A tryptophan, with its broad aromatic ring, sits on one of the helices of the target, an EthD domain-containing protein from Schizophyllaceae. Here a 75-residue minibinder is modelled against this protein, one substitution at a time. All structures and binding effects below come from computation, and none should be taken as a laboratory result.

Target sequence: MSDGKSAPGSLRKDRVRMAILVKRRKDMSYDEFADYWLNHHAKVFMSTRIVHKCLLRYEQMHISSSTAKAWNELKGIPITGFDGIAMFEAESYQDIQEMWDSEEYQTVIYPDELQFVDHEGSQVLPLDLWLGFDHTRFTTKAKL

Starting binder: QSLEEDLLELAANDGDAEALEAMYKKHGFKDFTEFAIEMNKGKLKSDKLRKALKKVTKKYLKDKYGVKDPKKVPV

Modelled complex:
């Protein structure tokens, strides 16, 4: 597992991922939501010690609305009802639980989520990972 | 009075979101987030202070957003 590839038929066991399918507040446009998430919430999240202690990776996956619309029109690909994906990677789910049970999370991060997130409409996905390939390690796409 | 003493007093008096907002604005904080970050950066030196912050935060969330039981959906 040290080379970044999983054995065939073997999910990765040395870390976990959790994805959140995010719904925005009903009173926000997508653009207001995306701006707040990227430019305000990201700074608040990154400012806490707990996230750096508990997480190996934090990613915001913002939907490319123009591409999603084009693919729907061209190929009939359904457009998701969610507004984004938050991705977390940690050594264990216990580390993720420590993060969200912490005082920093409860008093700093969670109150900021209420500015832009519909928690009732959002979904938590605890995930296992199988890595088929990762071409970014061989600089093939760095030529572009 | 120090920020910590005001926080303890507010919690003891079951202060609502408006009282909390008045208190942290008196101490120069623009919004709840700035206040909460500052408290967590070394001012929570006792269990009393930690409990006070949690109590006023819970009341603030209930008053401003109607949140009774915070759902853990980090983003």
């Amino acid at each position: 597992m040290s080379d970044g590839k999983s054995a065939p038929g073997s999910l990765r066991k040395d870390r976990v991922r959790m994805a959140i399918l995010v719904k925005r507040r009903k009173d926000m446009s997508y653009d207001e939501f995306a701006d707040y998430w990227l430019n305000h919430h990201a700074k608040v999240f990154m400012s806490t010690r707990i996230v750096h202690k508990c997480l190996l990776r934090y990613e915001q996956m913002h939907i490319s609305s123009s591409t999603a619309k084009a693919w729907n029109e061209l190929k009939g690909i359904p457009i998701t009802g969610f507004d984004g994906i938050a991705m977390f990677e940690a050594e264990s789910y216990q580390d993720i639980q420590e993060m969200w049970d912490s005082e920093e999370y409860q008093t700093v991060i969670y109150p900021d989520e209420l500015q832009f997130v519909d928690h009732e409409g959002s979904q938590v996905l605890p995930l296992d990972l199988w890595l088929g390939f990762d071409h970014t390690r061989f600089t093939t796409k760095a030529k572009l | 009075q120090s920020l910590e003493e005001d926080l303890l007093e507010l919690a003891a008096n079951d202060g609502d979101a408006e009282a909390l907002e008045a208190m942290y604005k008196k101490h120069g904080f623009k919004d709840f987030t700035e206040f909460a970050i500052e408290m967590n950066k070394g001012k929570l030196k006792s269990d009393k202070l930690r409990k006070a912050l949690k109590k006023v935060t819970k009341k603030y969330l209930k008053d401003k957003y109607g949140v009774k039981d915070p759902k853990k959906v980090p983003v």

Each variant is built from, and compared with, the best design so far, called the current lead. At first this is the starting binder, which the model cannot place on the target with confidence.

## L53→I

L53, in the binder's fourth helix, has no dependable contacts. What does L53→I do?

Predicted affinity is essentially unchanged, and the lead stays. Isoleucine moves the side-chain branch nearer the backbone while remaining hydrophobic, and the binder's placement is still uncertain.

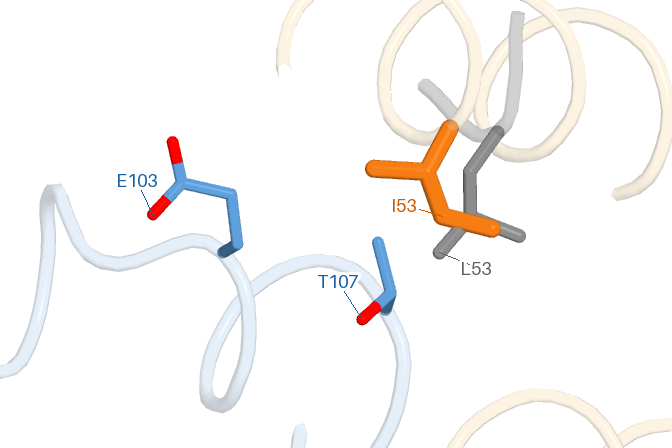
L53→I is shown with target E103 and T107, with the old side chain gray, the new one orange and target residues blue, as in all close-ups. Each close-up shows one of several predicted models, with close polar atoms joined by dashes; a bond that most other predictions lack is treated as absent in the text.

## N40→E

N40 lies in the binder's third helix, with no known partner. How does N40→E fare?

The calculation disfavors it, and it is dropped. Glutamate adds length and a negative charge, but without a reliable pose no particular contact can be blamed.

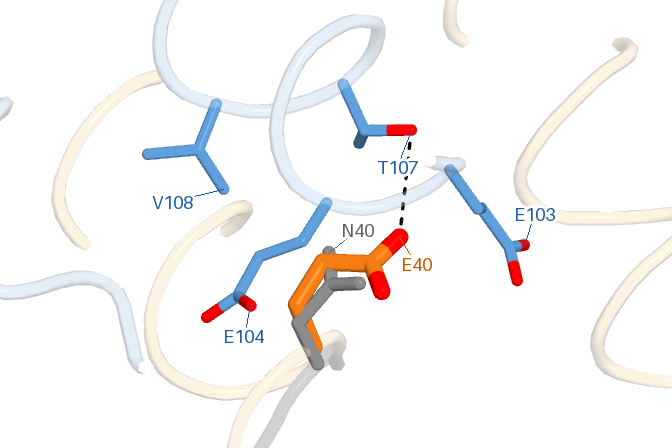
N40→E is shown with target E103, E104, T107 and V108.

## K72→E

K72 is in the binder's C-terminal tail, and its contacts are undefined. What follows from the charge reversal K72→E?

By the model, the variant is about as likely to bind as the lead, and it is not kept. Neither charge gives the binder a definite place on the target.

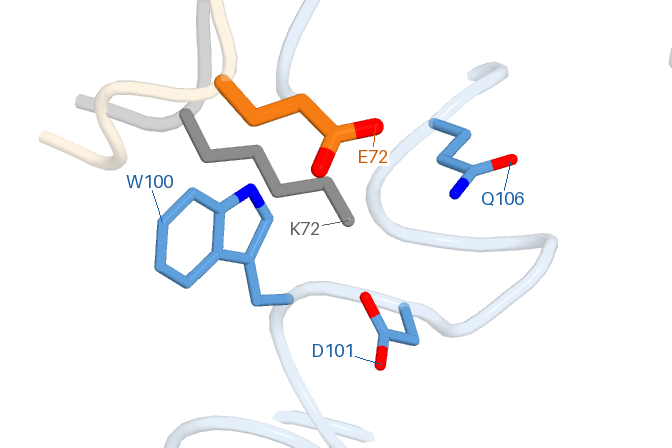
K72→E is shown with target W100, D101 and Q106.

## R50→Y

R50, in the binder's fourth helix, has no established contacts. What is the effect of R50→Y?

Predicted affinity decreases, so arginine stays. A flexible, positive side chain may suit this position better than an aromatic ring, though the unresolved complex cannot show why.

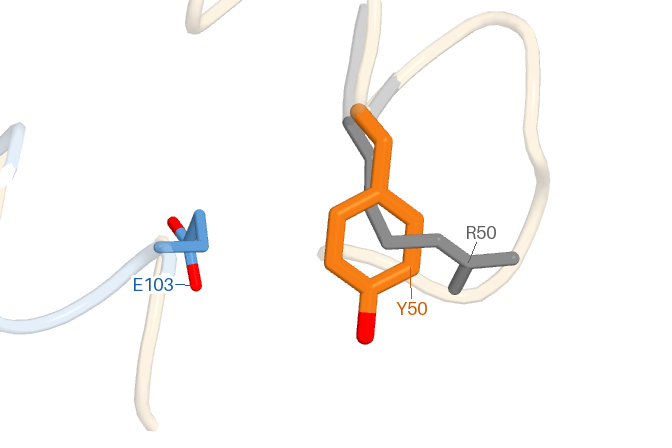
R50→Y is shown with target E103.

## V73→A

V73 is near the tip of the binder's tail, with no partner yet assigned. What happens with the smaller side chain of V73→A?

The calculation is indifferent, and valine is retained. Since neither design docks convincingly, the tie says little about what this position needs in a bound complex.

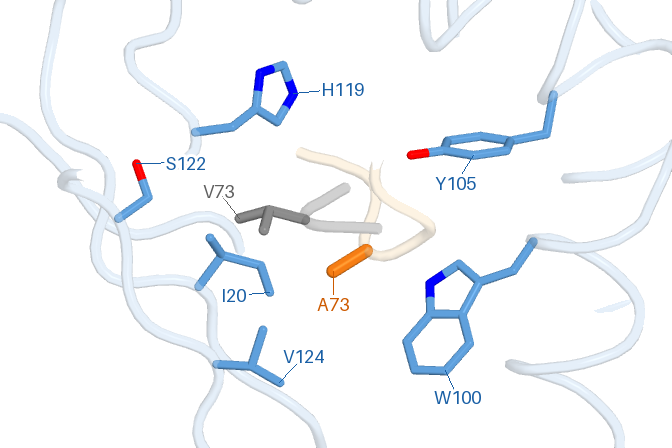
V73→A is shown with target I20, W100, Y105, H119, S122 and V124.

## N40→G

The contacts of binder N40 remain unknown. How does N40→G, which removes the side chain, compare?

This variant is less likely to bind, by the model, and is set aside. Its placement is uncertain too. Glycine cannot form side-chain hydrogen bonds and tends to loosen helices, and either could contribute.

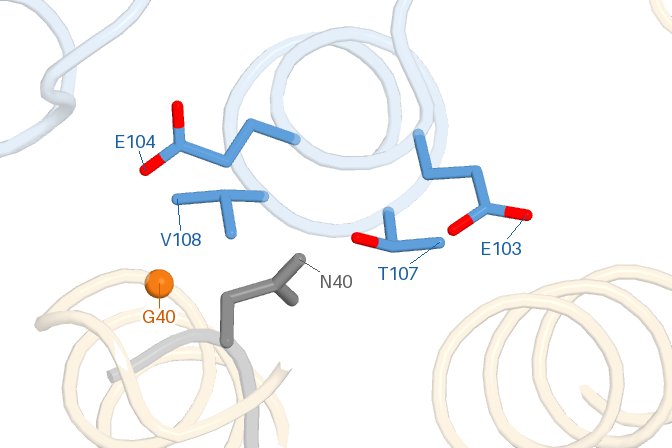
N40→G is shown with target E103, E104, T107 and V108.

## K41→Y

K41, in the binder's third helix, has no trustworthy contacts. What does K41→Y bring?

Predicted affinity holds about level, and the lead is unchanged. Trading the charge for an aromatic ring produces no definite interface.

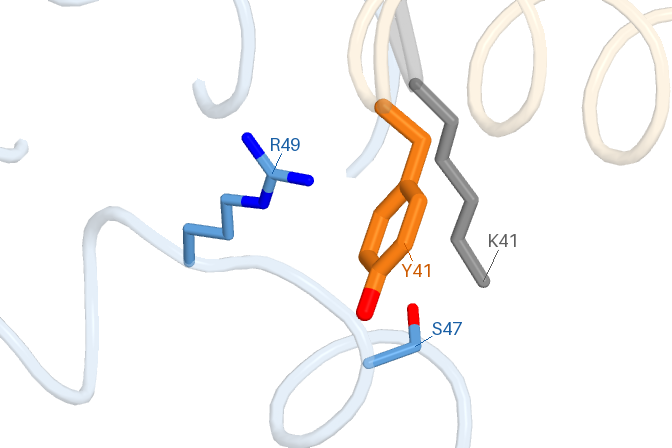
K41→Y is shown with target S47 and R49.

## L53→A

Binder L53 still has no assigned partner. What comes of shortening it with L53→A?

The substitution is disfavored by the calculation and discarded. The pose stays unresolved, but since isoleucine is tolerated and alanine is not, hydrophobic bulk probably matters here, whether to the fold or to the interface.

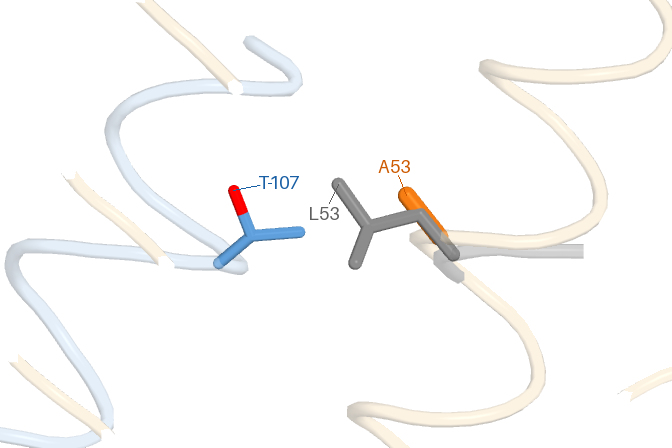
L53→A is shown with target T107.

## K41→R

What binder K41 touches is still unclear. How does K41→R, which keeps the positive charge, perform?

Predicted affinity hardly moves, so lysine remains. Like tyrosine, arginine leaves the binder without a settled position.

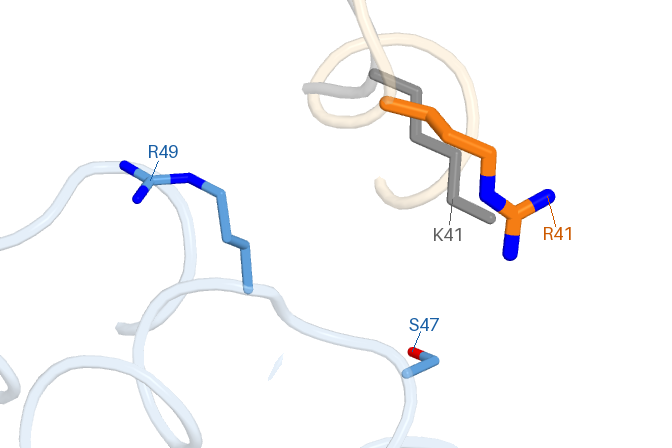
K41→R is shown with target S47 and R49.

## L61→F

L61 sits late in the binder's fourth helix, without reliable contacts. What does L61→F do?

By the model, the variant is less likely to bind, and it is not adopted. The larger, rigid ring may be hard to accommodate, but there is no dependable pose to confirm this.

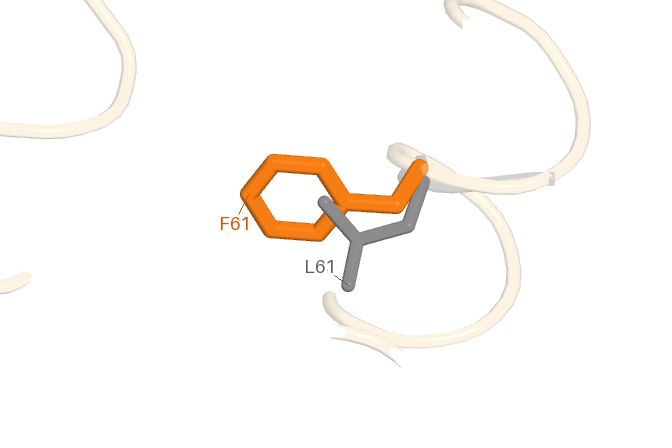
L61→F is shown with the old binder laid onto the new pose, and no target residue is near enough to be drawn.

## L61→I

Binder L61 remains without defined contacts. What does L61→I do?

Predicted affinity increases, and this variant becomes the current lead. The model now places the binder with confidence, with I61 resting against target Y110, P111 and L114. Leucine and isoleucine are isomers and phenylalanine fares worse than both, so shape is the likely explanation: an aliphatic side chain branched near the backbone seems to fit this hydrophobic patch.

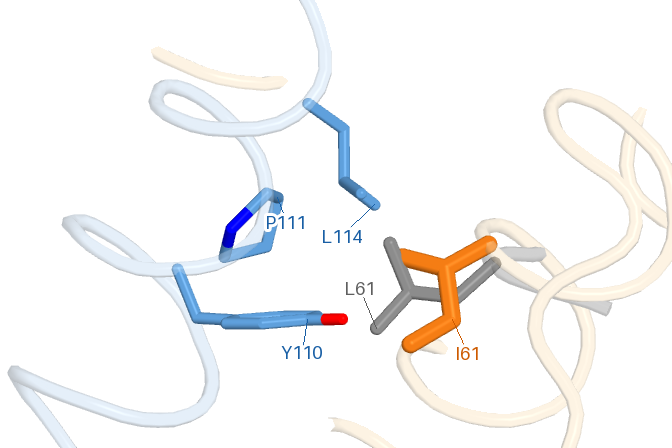
L61→I is shown with target Y110, P111 and L114.

## N40→E on the I61 binder

In the current lead, N40 lies against target E104, hydrogen-bonds to T107 and makes a backbone hydrogen bond with R49. How does N40→E fare in this setting?

The calculation again disfavors it, and asparagine stays. The binder loses its well-defined pose. Glutamate probably brings negative charge too near target E104, and its side chain cannot donate a hydrogen bond as an amide does. Together with the glycine result, this suggests a need for a short, neutral, polar side chain.

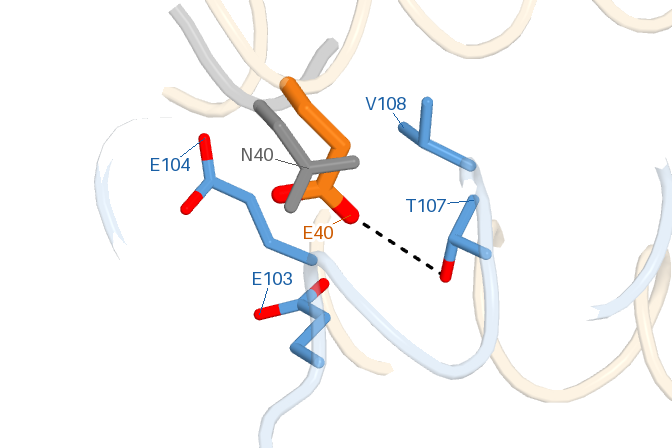
N40→E is shown with target E103, E104, T107 and V108.

## K72→F

Binder K72 lies against target W100 and forms a salt bridge with D101. What is the result of K72→F?

Predicted affinity increases greatly, and the variant, carrying both I61 and F72, becomes the current lead. F72 gives up the salt bridge but keeps W100 and reaches target M18 and I96. Nearby, binder P70 now meets W100, and K71 gains a backbone hydrogen bond with target Y110.

Burying a ring among these hydrophobic residues is probably worth more than the ion pair, and it appears to seat the surrounding tail. Glutamate, which made no difference in the starting binder, offers no such surface.

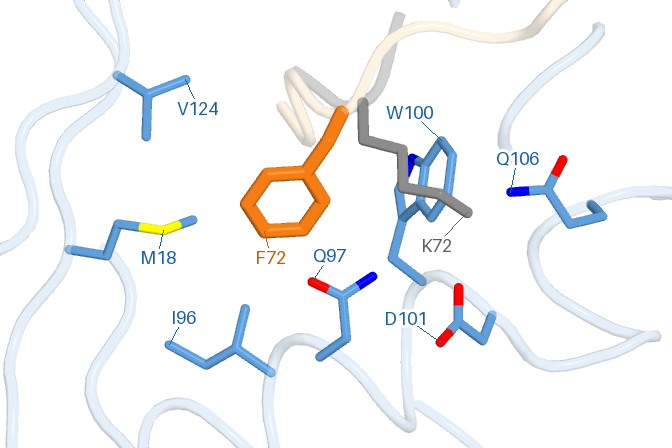
K72→F is shown with target M18, I96, Q97, W100, D101, Q106 and V124.

## K41→Q

Binder K41 only grazes target R49. What happens with the neutral amide of K41→Q?

The variant is far less likely to bind, by the model, and is rejected. Q41 merely brushes target S47 and R49, but the distant tail shifts. Binder F72 picks up target Y105, Q106 and Y110, while V67 leaves L114, P70 leaves W100, and the K71 backbone bond with Y110 is lost.

The local contacts do not explain so large an effect. Tyrosine and arginine were neutral here, although only in the starting binder, so a need for positive charge is not established.

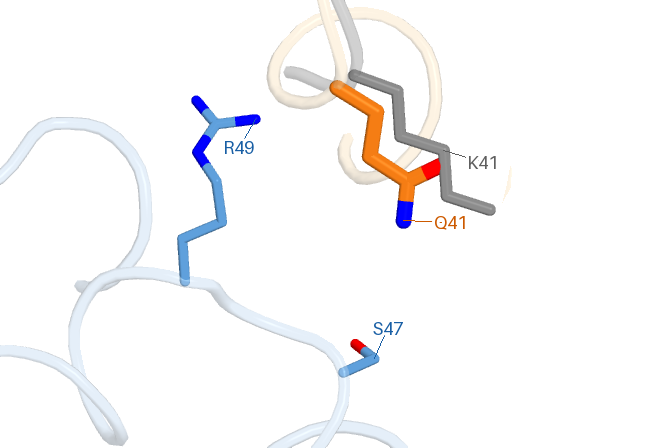
K41→Q is shown with target S47 and R49.

## K71→L

Besides its backbone hydrogen bond with target Y110, binder K71 touches H119 and forms a salt bridge with E120. What does K71→L change?

Predicted affinity is about the same, and the lead keeps its lysine. L71 preserves the backbone bond and rests on H119 and E120. The salt bridge therefore seems dispensable, at least when another side chain covers the same surface.

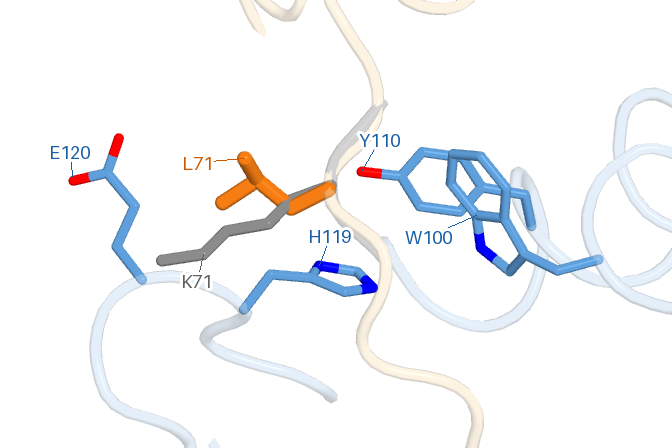
K71→L is shown with target W100, Y110, H119 and E120.

## V73→L

Binder V73 sits against target I20 and H119. How does the slightly larger side chain of V73→L fare?

It is strongly disfavored by the calculation, so valine stays. L73 keeps both partners, adds target S122 and V124, and makes a backbone hydrogen bond with Y105. However, binder F72 leaves M18 and gains Y105, Q106 and Y110, P70 loses W100, and the K71 backbone bond disappears.

The extra length probably pushes the tail out of its seat, so the added contacts come at the expense of better ones. The earlier tie with alanine, in a binder without a firm pose, does not tell us whether a smaller residue would serve.

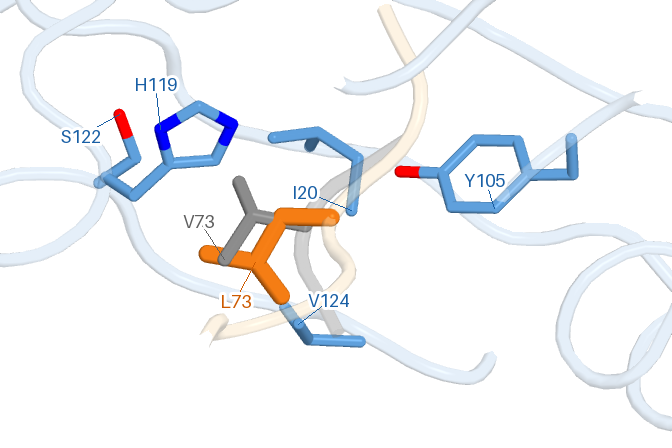
V73→L is shown with target I20, Y105, H119, S122 and V124.

## V75→M

V75, the binder's C-terminal residue, nestles among target V22, A86, E113, F116 and V117, with backbone hydrogen bonds to W37 and Y58. What is the effect of V75→M?

Predicted affinity decreases sharply, and the substitution is not kept. M75 retains E113, now with a backbone hydrogen bond, and V117, but trades the other partners for I20, H119 and S122. Binder F72 gains target Q106 and Y110, while the V67–L114 and P70–W100 contacts and the K71 backbone bond are lost. Methionine is probably too long for the pocket, displacing the chain end and the tail behind it.

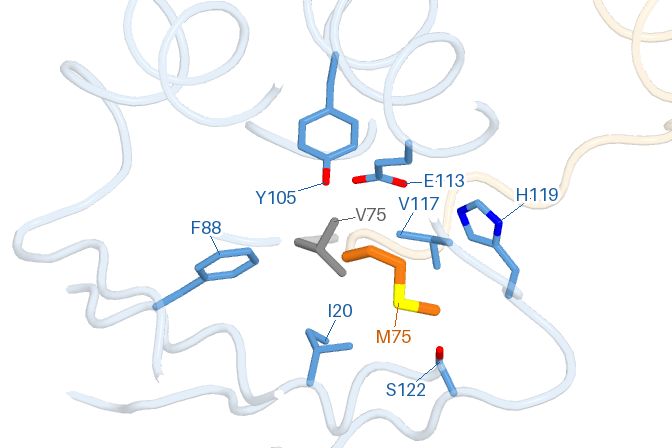
V75→M is shown with target I20, F88, Y105, E113, V117, H119 and S122.

## What the target wants

The best design overall carries L61→I and K72→F. It has a confidently modelled interface and is far more likely to bind than the starting binder, by the model.

Final binder: QSLEEDLLELAANDGDAEALEAMYKKHGFKDFTEFAIEMNKGKLKSDKLRKALKKVTKKYIKDKYGVKDPKFVPV

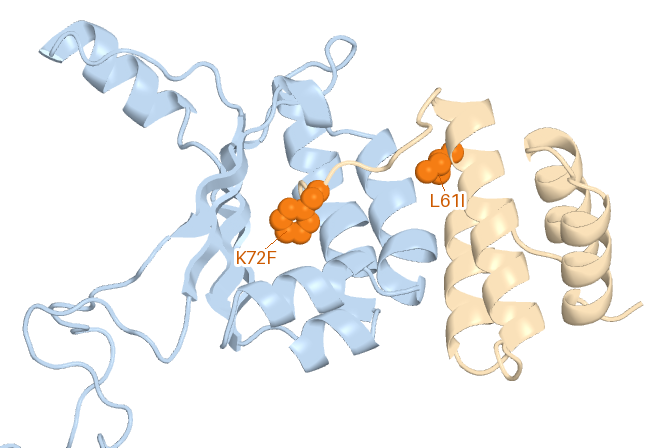
The whole final complex is shown with the target pale blue, the binder pale orange and the side chains that differ from the start as orange spheres.

The predictions favor a closely fitted hydrophobic tail. Binder position 72 does best with an aromatic ring against target M18, I96 and W100, and positions 73 and 75 with compact valines. Binder P70 and P74, neither of them varied, flank this stretch and both touch W100. Position 71 contributes a backbone hydrogen bond and accepts lysine or leucine.

On the binder's helices, the predictions favor isoleucine at 61 for the patch formed by target Y110, P111 and L114, and asparagine at 40 beside E104 and T107. They also favor a sizeable aliphatic residue at 53, which meets T107 in the final complex, and arginine at 50, which forms a salt bridge with E103 there.

The substitutions to avoid, by the model, are longer side chains at 73 and 75, phenylalanine at 61, alanine at 53, tyrosine at 50, glutamate or glycine at 40, and glutamine at 41. The largest predicted losses all pull binder P70 off target W100 and break the backbone bond between binder K71 and target Y110, so the predictions favor preserving that arrangement of the tail over adding contacts elsewhere.